The starting design is a 90-residue minibinder that lays its first strand alongside a strand of the target, a NUDIX domain-containing protein from Flavobacteriaceae, and rests its second helix against the same sheet. All structures and outcomes described here are computed rather than measured.

Target: MQTKKYIRKSKLLAIKDSDILVLEKNKNSKRYVLAGGFLKKGESPEQALVREVQEETGVNLIAGDVKYYSSSMIIGKKKEEIRYYYLLLNNNLEFSNMEPQNFKSVKWVKWTKAMKYLNKHDKNTVERFYNHKI

Starting design: EITITWQSPPPEDLGGNSEAIKKVEKILKQVIKQLVKQFKKRKGKLSELERVLKLIVKDIVNQFINMSKKEIKKFQKNALKELKIEWEKQ

The predicted pose of the binder on its target:
């Protein structure tokens, strides 16, 4: 019997007009990620989002701050991954870089520029949001 | 690699259980169509598709409806029936 690794991640799509919140990875090549990360055993997707955003940026999201947007299931040979995307709109929150060992910066970047450095799945979700597609 | 995407109203905006169930069933029909198309295009096995669908059903139901393990299995059984119909249709 084959056992595939099942990965669950929650991701924050924080929107301020045409800008999105990105974290620049502390790597030689330029890479952006959305705030968020892996679910721990027993966590809901929203619980994981709140924990990771606090750990990475210092912001304490509450239930009314975010709204579920979409999910993407990614099926590969050795693993299956699901990403839960949550929207944060109309916010005055101040996001800080609370993990300088992992990230060079936390910043607002115009979505069309940010997409150059996002992974395929986050890029597709951002594009879908701004083009009003599913 | 196969990617399936779905969107639903936020869980807070779902009505009582009967409305949430209807919306989940609508999402699952969309997911089933996408899955069958992708698996047939890549000559994937129906047995693997059934396994994947059971995972997705459990995940969607747990996210949007607070159901027992027994009720989730009923949802999975019904979804597998719809999967087999769609598999033969495409």
């Amino acid at each position: 019997m084959q056992t595939k690794k099942y990965i669950r991640k929650s991701k924050l799509l924080a929107i301020k007009d045409s800008d999105i919140l990105v974290l620049e990875k502390n790597k030689n090549s330029k890479r952006y990620v959305l705030a968020g990360g892996f679910l721990k055993k027993g966590e809901s997707p929203e619980q994981a989002l709140v924990r990771e955003v606090q750990e990475e940026t210092g912001v304490n999201l509450i239930a009314g701050d975010v709204k579920y947007y979409s999910s993407s299931m990614i099926i590969g040979k050795k693993k299956e991954e699901i990403r839960y995307y949550y929207l944060l709109l109309n916010n005055n929150l101040e996001f800080s870089n609370m993990e300088p060992q992992n990230f060079k910066s936390v910043k607002w970047v115009k979505w069309t520029k940010a997409m150059k450095y996002l992974n395929k799945h986050d890029k597709n979700t951002v594009e879908r949001f701004y083009n009003h597609k599913i | 690699e196969i990617t399936i995407t779905w969107q639903s109203p936020p869980p807070e905006d779902l009505g009582g259980n009967s409305e949430a169930i209807k919306k989940v069933e609508k999402i699952l029909k969309q997911v089933i169509k996408q899955l069958v198309k992708q698996f047939k295009k890549r000559k994937g096995k129906l047995s693997e598709l059934e396994r994947v669908l059971k995972l997705i059903v459990k995940d969607i139901v747990n996210q949007f409806i607070n159901m027992s393990k027994k009720e989730i299995k009923k949802f999975q059984k019904n979804a597998l029936k719809e999967l087999k119909i769609e598999w033969e249709k495409q």

Binder I2, I4 and W6 form backbone hydrogen bonds with target I75, M73 and S71, while binder E1 reaches target K120 and H121. On the helix, V52 and I56 cover target I75 and M73, D59 meets target R8, I82 and Y84, and Q63 and F64 lean on target Y68. Each variant is compared with its parent, the best design so far.

## W6→R/Q7→P/S8→A

The predicted binding of W6→R/Q7→P/S8→A is judged far worse than the parent's. Arginine keeps the backbone bond to target S71 but loses the tryptophan's packing against target S71, M73 and I82, plausibly leaving a hydrophobic patch uncovered. Proline only grazes the target, while alanine gains a backbone bond to target Y69.

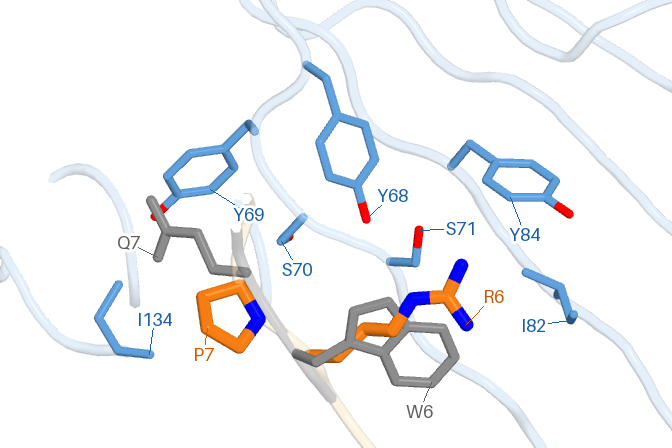
W6→R and Q7→P near target Y69, S71 and I82, with old side chains gray, new ones orange and target residues blue. The close-ups each come from a single predicted structure, whose polar contacts are dashed; the text counts only contacts that most of the models share.

## T5→N/Q7→L/D59→S

T5→N/Q7→L/D59→S is predicted to make a much looser binder. Asparagine adds a hydrogen bond to target R128, but leucine retains only target I134 among the glutamine's partners. Serine, short and uncharged, gives up the salt bridge to target R8 and the contacts with I82 and Y84. The binder also settles differently, suggesting weaker anchoring.

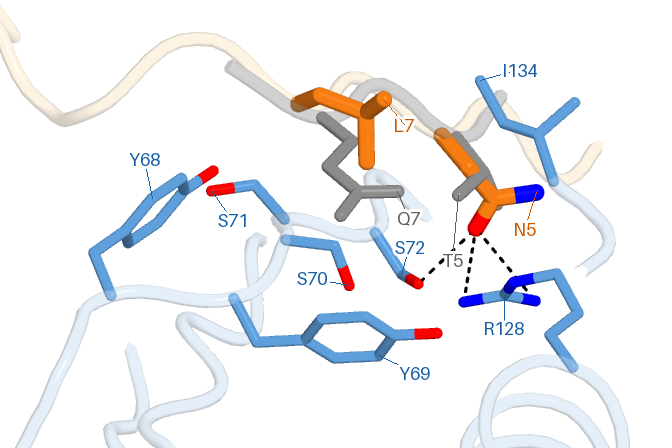
Q7→L and T5→N beside target S70, S72, R128 and I134.

## T5→N/S8→A/D59→S

With T5→N/S8→A/D59→S, computed binding goes down, though less steeply. Alanine again bonds through its backbone to target Y69, and serine now preserves the hydrogen bond to target Y84. The salt bridge to target R8 is still missing, a possible cost that these gains fail to repay.

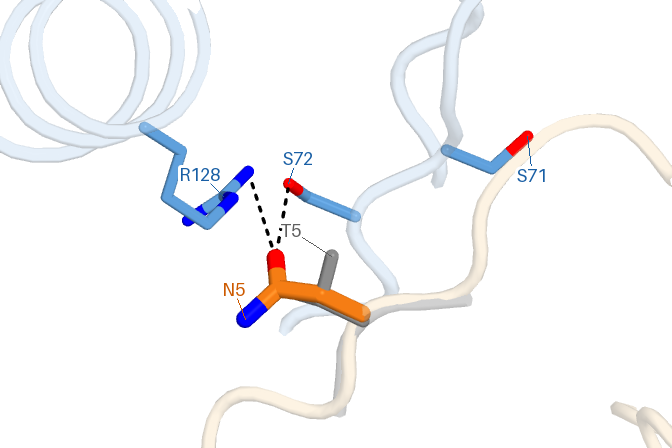
T5→N beside target S71, S72 and R128.

## E1→F/L35→Y/D59→F

Applied to the parent, E1→F/L35→Y/D59→F is predicted to be highly detrimental to binding. The first phenylalanine cannot reproduce the polar links to target K120 and H121, and the tyrosine finds no lasting partner. Binder F59 leaves target R8 and Y84 for a patch around Y6 and M73 as the binder repositions. A bulky ring may not fit where the aspartate sat.

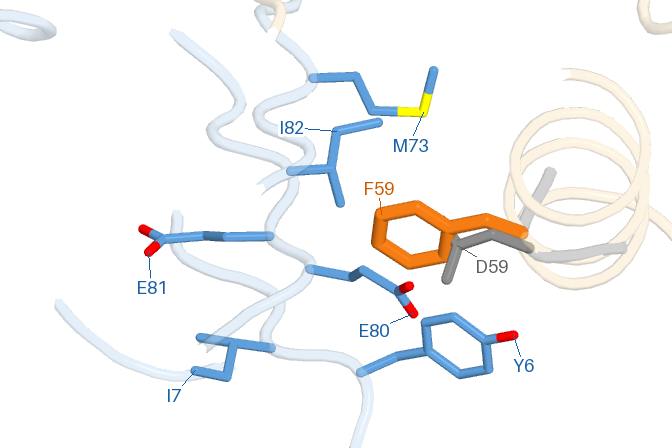
D59→F near target Y6, M73 and I82, with the parent superimposed on the variant's pose.

## E1→L/Q7→V/F64→Y

Next comes E1→L/Q7→V/F64→Y, which hurts modelled binding. Leucine stays against target I74 but loses K120 and H121, and valine keeps target I134 while releasing Y69 and S70. Tyrosine, despite adding only a hydroxyl, no longer rests on target Y68. The cost may be spread over all three sites.

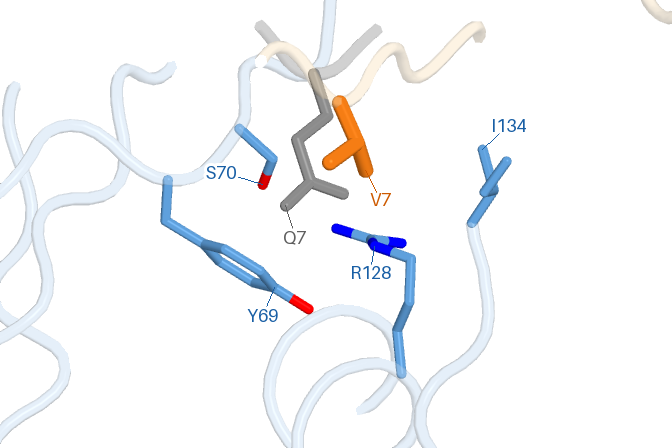
Q7→V near target Y69, S70 and I134.

## I4→Y/E48→P/R51→D

Should I4→Y/E48→P/R51→D be made, recognition of the target is expected to deteriorate sharply. No reliable placement emerges, so contacts cannot explain the result. In principle, proline could disturb the helix while removing the salt bridge to target K4, and aspartate could repel target E80, formerly the arginine's partner.

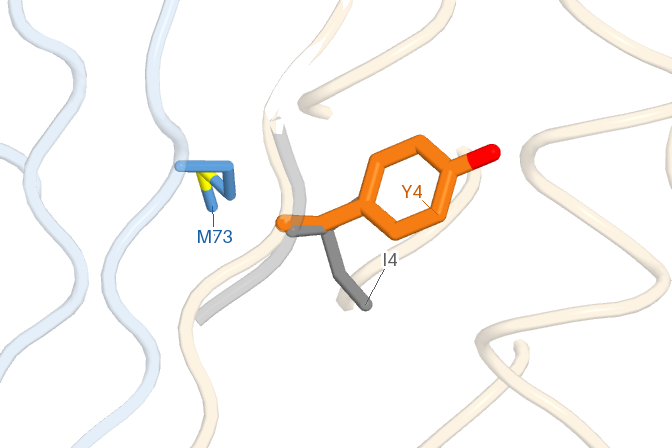
I4→Y and target M73.

## E1→R/I2→L/R51→K

The E1→R/I2→L/R51→K variant is judged far worse in predicted binding. Its position on the target is again too uncertain to read. Two edits are conservative, whereas the first puts a positive charge where glutamate paired with target K120. Repulsion there is plausible but unproven.

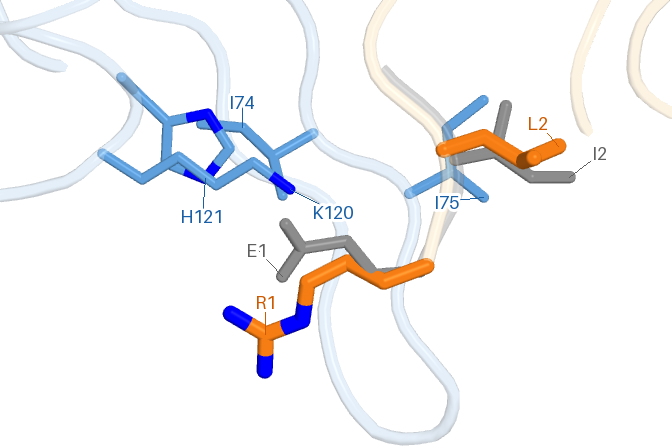
E1→R and I2→L with target I74, I75, K120 and H121.

## I56→L/D59→L/F64→S

I56→L/D59→L/F64→S likely loosens binding considerably, according to the prediction. Binder L56 still touches target M73, but L59 exchanges target R8, I82 and Y84 for Y6 and M73, and the small serine loses target Y68. The binder moves, perhaps because its helix has lost both a polar and an aromatic anchor.

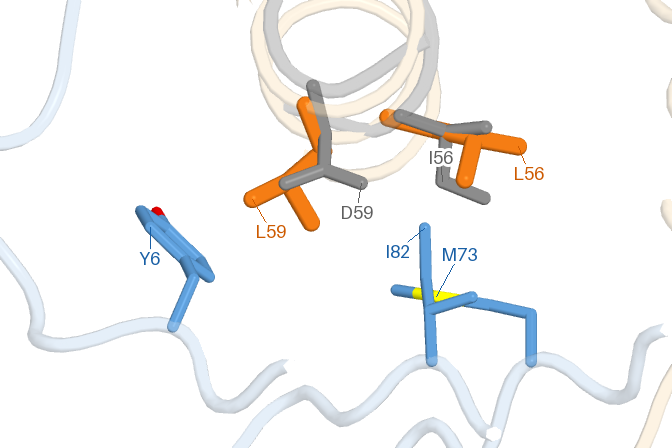
D59→L and I56→L near target Y6, M73 and I82, with the parent superimposed on the variant's pose.

## I4→V/Q7→P/E48→Y

Under I4→V/Q7→P/E48→Y, predicted binding stays about where it was. Valine preserves the backbone bond to target M73. Proline makes little contact itself, but neighbouring binder S8 gains a backbone bond to target Y69. Tyrosine trades the salt bridge with target K4 for packing against I75 and a hydrogen bond to E80. Gains and losses appear to cancel, and the parent is kept.

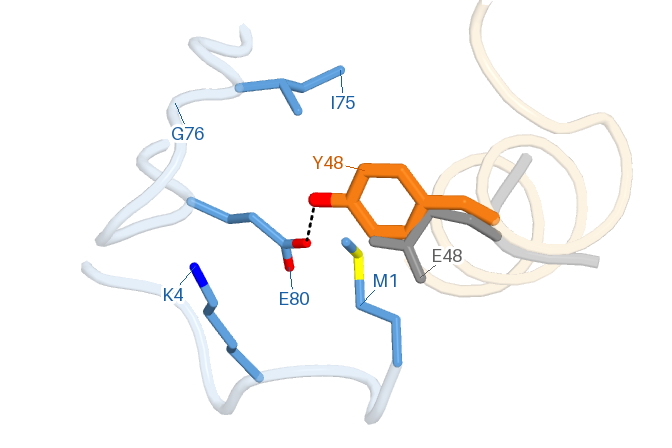
E48→Y among target K4, I75 and E80.

## T3→V/W6→Y/Q7→P

T3→V/W6→Y/Q7→P is predicted to be very damaging to binding. Valine gains contact with target I74, and proline again only skims the surface. Tyrosine holds target S71 but falls short of M73 and I82, the same residues that arginine lost here. This suggests that the site needs tryptophan's larger ring system.

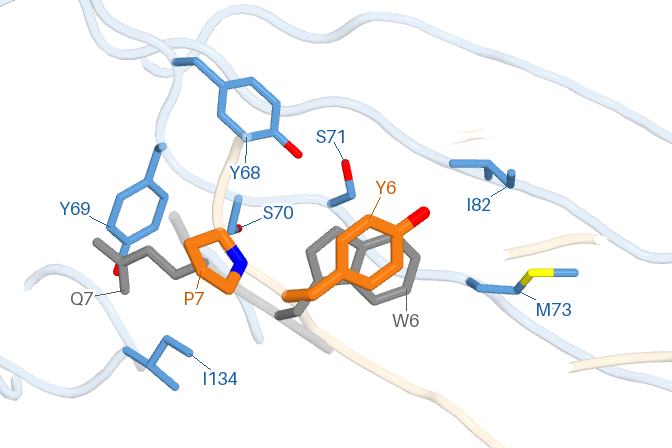
W6→Y and Q7→P near target S71, M73, I82 and I134.

## P10→D/E48→Y/Q63→L

Turning to P10→D/E48→Y/Q63→L, the computed effect is weaker binding. Aspartate forms a salt bridge with target K67, tyrosine hydrogen-bonds to target K4 and E80, and leucine keeps the glutamine's contacts with target Y68 and Y84. These reasonable-looking contacts do not explain the decline.

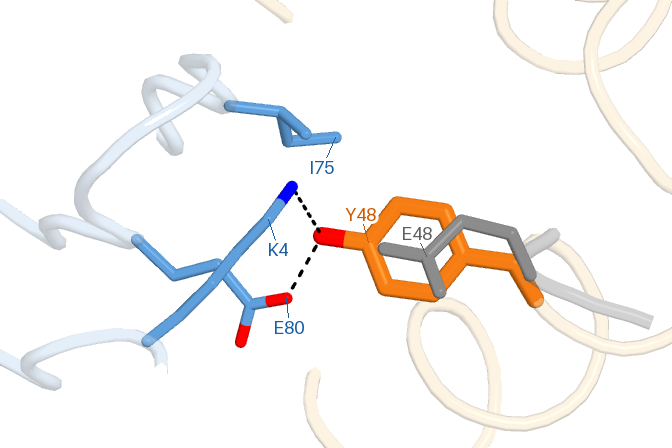
E48→Y beside target K4, I75 and E80.

## E1→F/T3→L/I56→F

If E1→F/T3→L/I56→F is introduced, recognition is expected to continue essentially unaltered. Binder F1 lies against target K120 without the salt bridge, and L3 reaches target N124. Binder F56 spreads from target M73 onto Y6, E80, E81 and I82, while F64 loses target Y68. Added packing may offset the losses, and the parent stands.

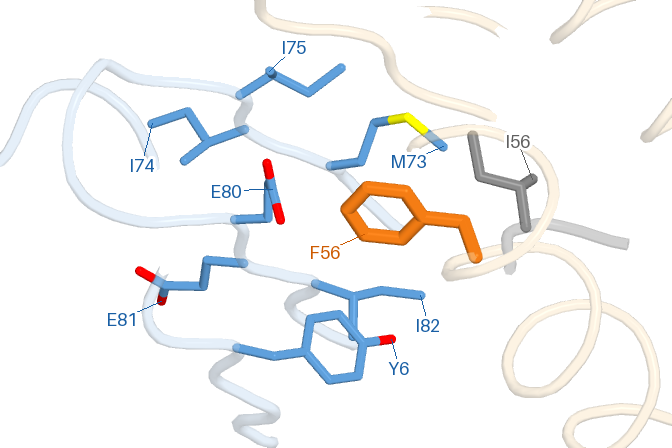
I56→F among target Y6, M73, E80 and I82.

## Q7→P/S8→A/Q63→M

Against the parent, Q7→P/S8→A/Q63→M is judged better in predicted binding. Proline rests against target I134, and alanine fits against target Y68 and Y69, bonding to the latter's backbone and apparently extending the strand pairing. Flexible, nonpolar methionine keeps target Y68 and Y84 and also reaches P45. The first two edits fared badly alongside W6→R, which casts further suspicion on that arginine. All three edits are carried forward in the new parent.

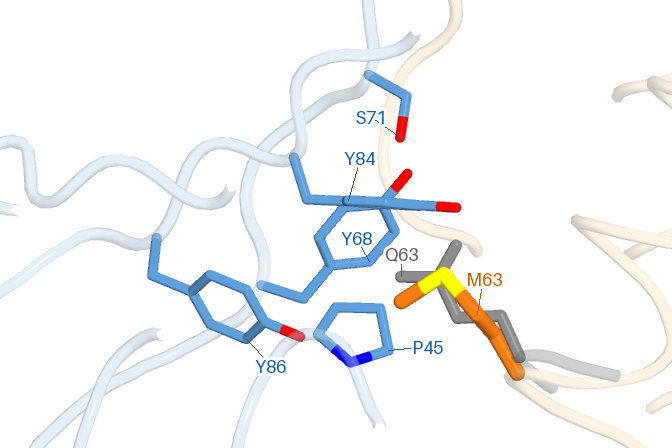
Q63→M among target P45, Y68 and Y84.

## P7→E/P9→D/I56→Q

P7→E/P9→D/I56→Q is expected to yield a far looser binder. Neither acidic residue holds a contact, whereas the prolines touched target I134 and, lightly, Y68. Glutamine meets target M73 and I82, bringing a polar group to a hydrophobic surface. Binder A8 loses its bond to target Y69 and W6 loses target M73, suggesting that the prolines helped hold this segment in place.

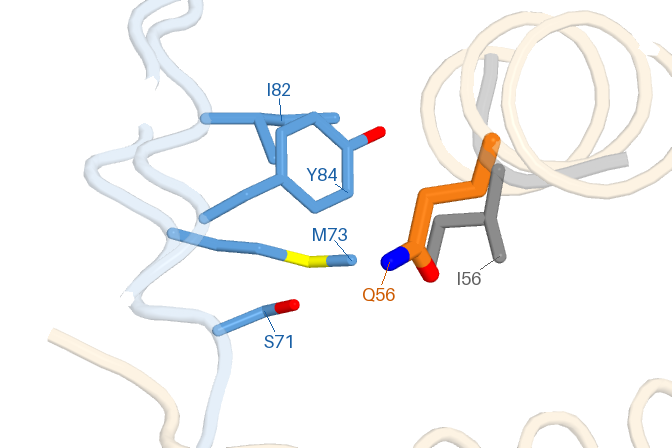
I56→Q near target M73 and I82, with the parent superimposed on the variant's pose.

## T3→V/I4→V/T5→H

With T3→V/I4→V/T5→H, modelled binding goes up. Binder V3 sits against target I74, which threonine only brushed, and V4 retains the backbone bond to target M73. Histidine gives up a hydrogen bond to target S72 but lies against both S72 and R128. Valine suits a strand and a nonpolar neighbour, although its earlier appearances brought no overall gain, so the credit stays with the combination. This variant becomes the parent.

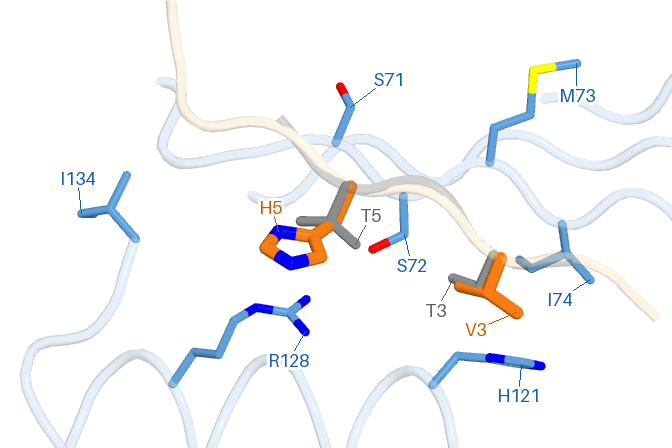
T5→H and T3→V beside target S72, I74 and R128.

## E48→Y/V52→I/K54→R

On this parent, E48→Y/V52→I/K54→R is predicted to be neutral for binding. Tyrosine replaces the salt bridge to target K4 with hydrogen bonds to K4 and E80, and also touches I75. Isoleucine adds target E80 to the valine's contacts with M73 and I75, while position 54 still has no stable partner. The extra contacts bring no evident benefit, so the edits are dropped.

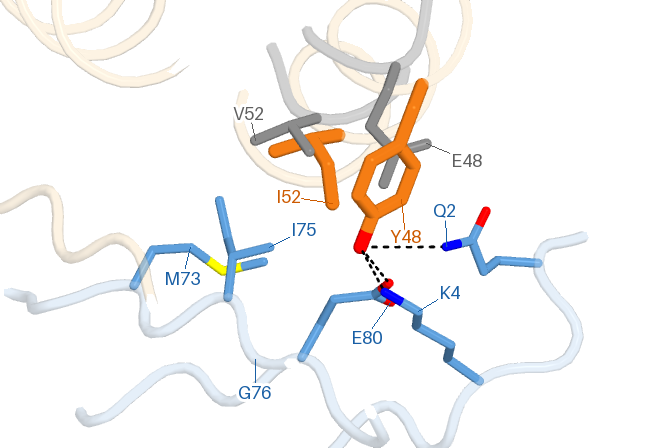
E48→Y and V52→I near target K4, M73, I75 and E80.

## E1→R/P7→E/D59→R

Consider E1→R/P7→E/D59→R, which severely hurts predicted binding. Binder R1 loses the hydrogen bond to target H121, and E7 only brushes target I134. Binder R59 abandons target Y84 for Y6, M73 and a salt bridge with E80. The binder is displaced and A8 loses its bond to target Y69, so the new charge pair seems to come at the expense of the original fit.

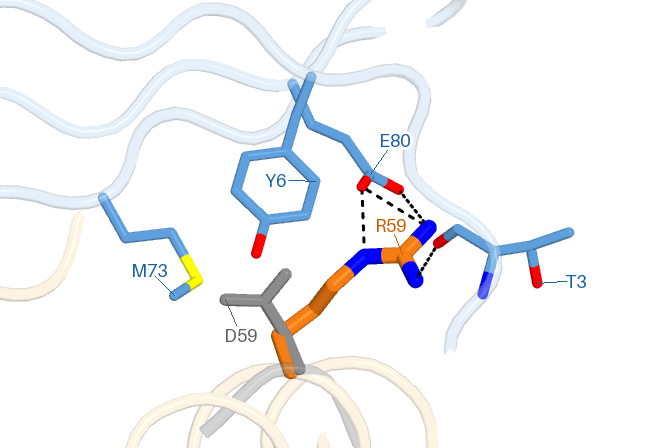
D59→R near target Y6, M73 and E80, with the parent superimposed on the variant's pose.

## What the predictions favor

The best design overall carries T3→V/I4→V/T5→H/Q7→P/S8→A/Q63→M. It is predicted to bind better than the starting design, with a confidently modelled interface.

Final design: EIVVHWPAPPPEDLGGNSEAIKKVEKILKQVIKQLVKQFKKRKGKLSELERVLKLIVKDIVNMFINMSKKEIKKFQKNALKELKIEWEKQ

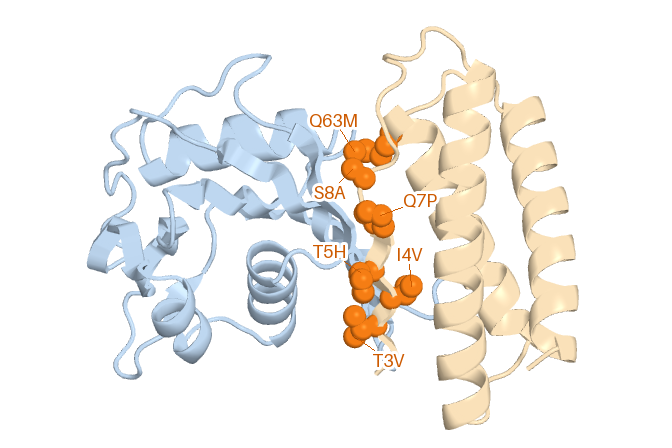
The whole final complex, with the target pale blue, the binder pale orange and side chains that differ from the start as orange spheres.

The predictions favor a binder strand whose positions 2, 4, 6 and 8 pair with the backbone of target I75, M73, S71 and Y69. Along it, they favor isoleucine at 2, valines at 3 and 4, histidine at 5 against target R128, and a proline–alanine–proline stretch at 7 to 9. Tryptophan at 6, covering target M73 and I82, appears especially important.

On the binder helix, they favor hydrophobic side chains at 52 and 56 over target I75 and M73, methionine at 63 among target P45, Y68 and Y84, and phenylalanine at 64 against Y68. Aspartate at 59, hydrogen-bonded to target Y84, is worth keeping, since every variant that replaces it fares worse. Binder E48 and R51 complement target K4 and E80, although tyrosine can be tolerated at 48.

The changes to avoid are replacing W6 or D59, putting arginine at position 1 near target K120, and introducing acidic residues at 7 and 9. Because edits always came in groups, these preferences are inferences. Together they suggest that this target rewards intact strand pairing and well-placed packing more than additional contacts alone.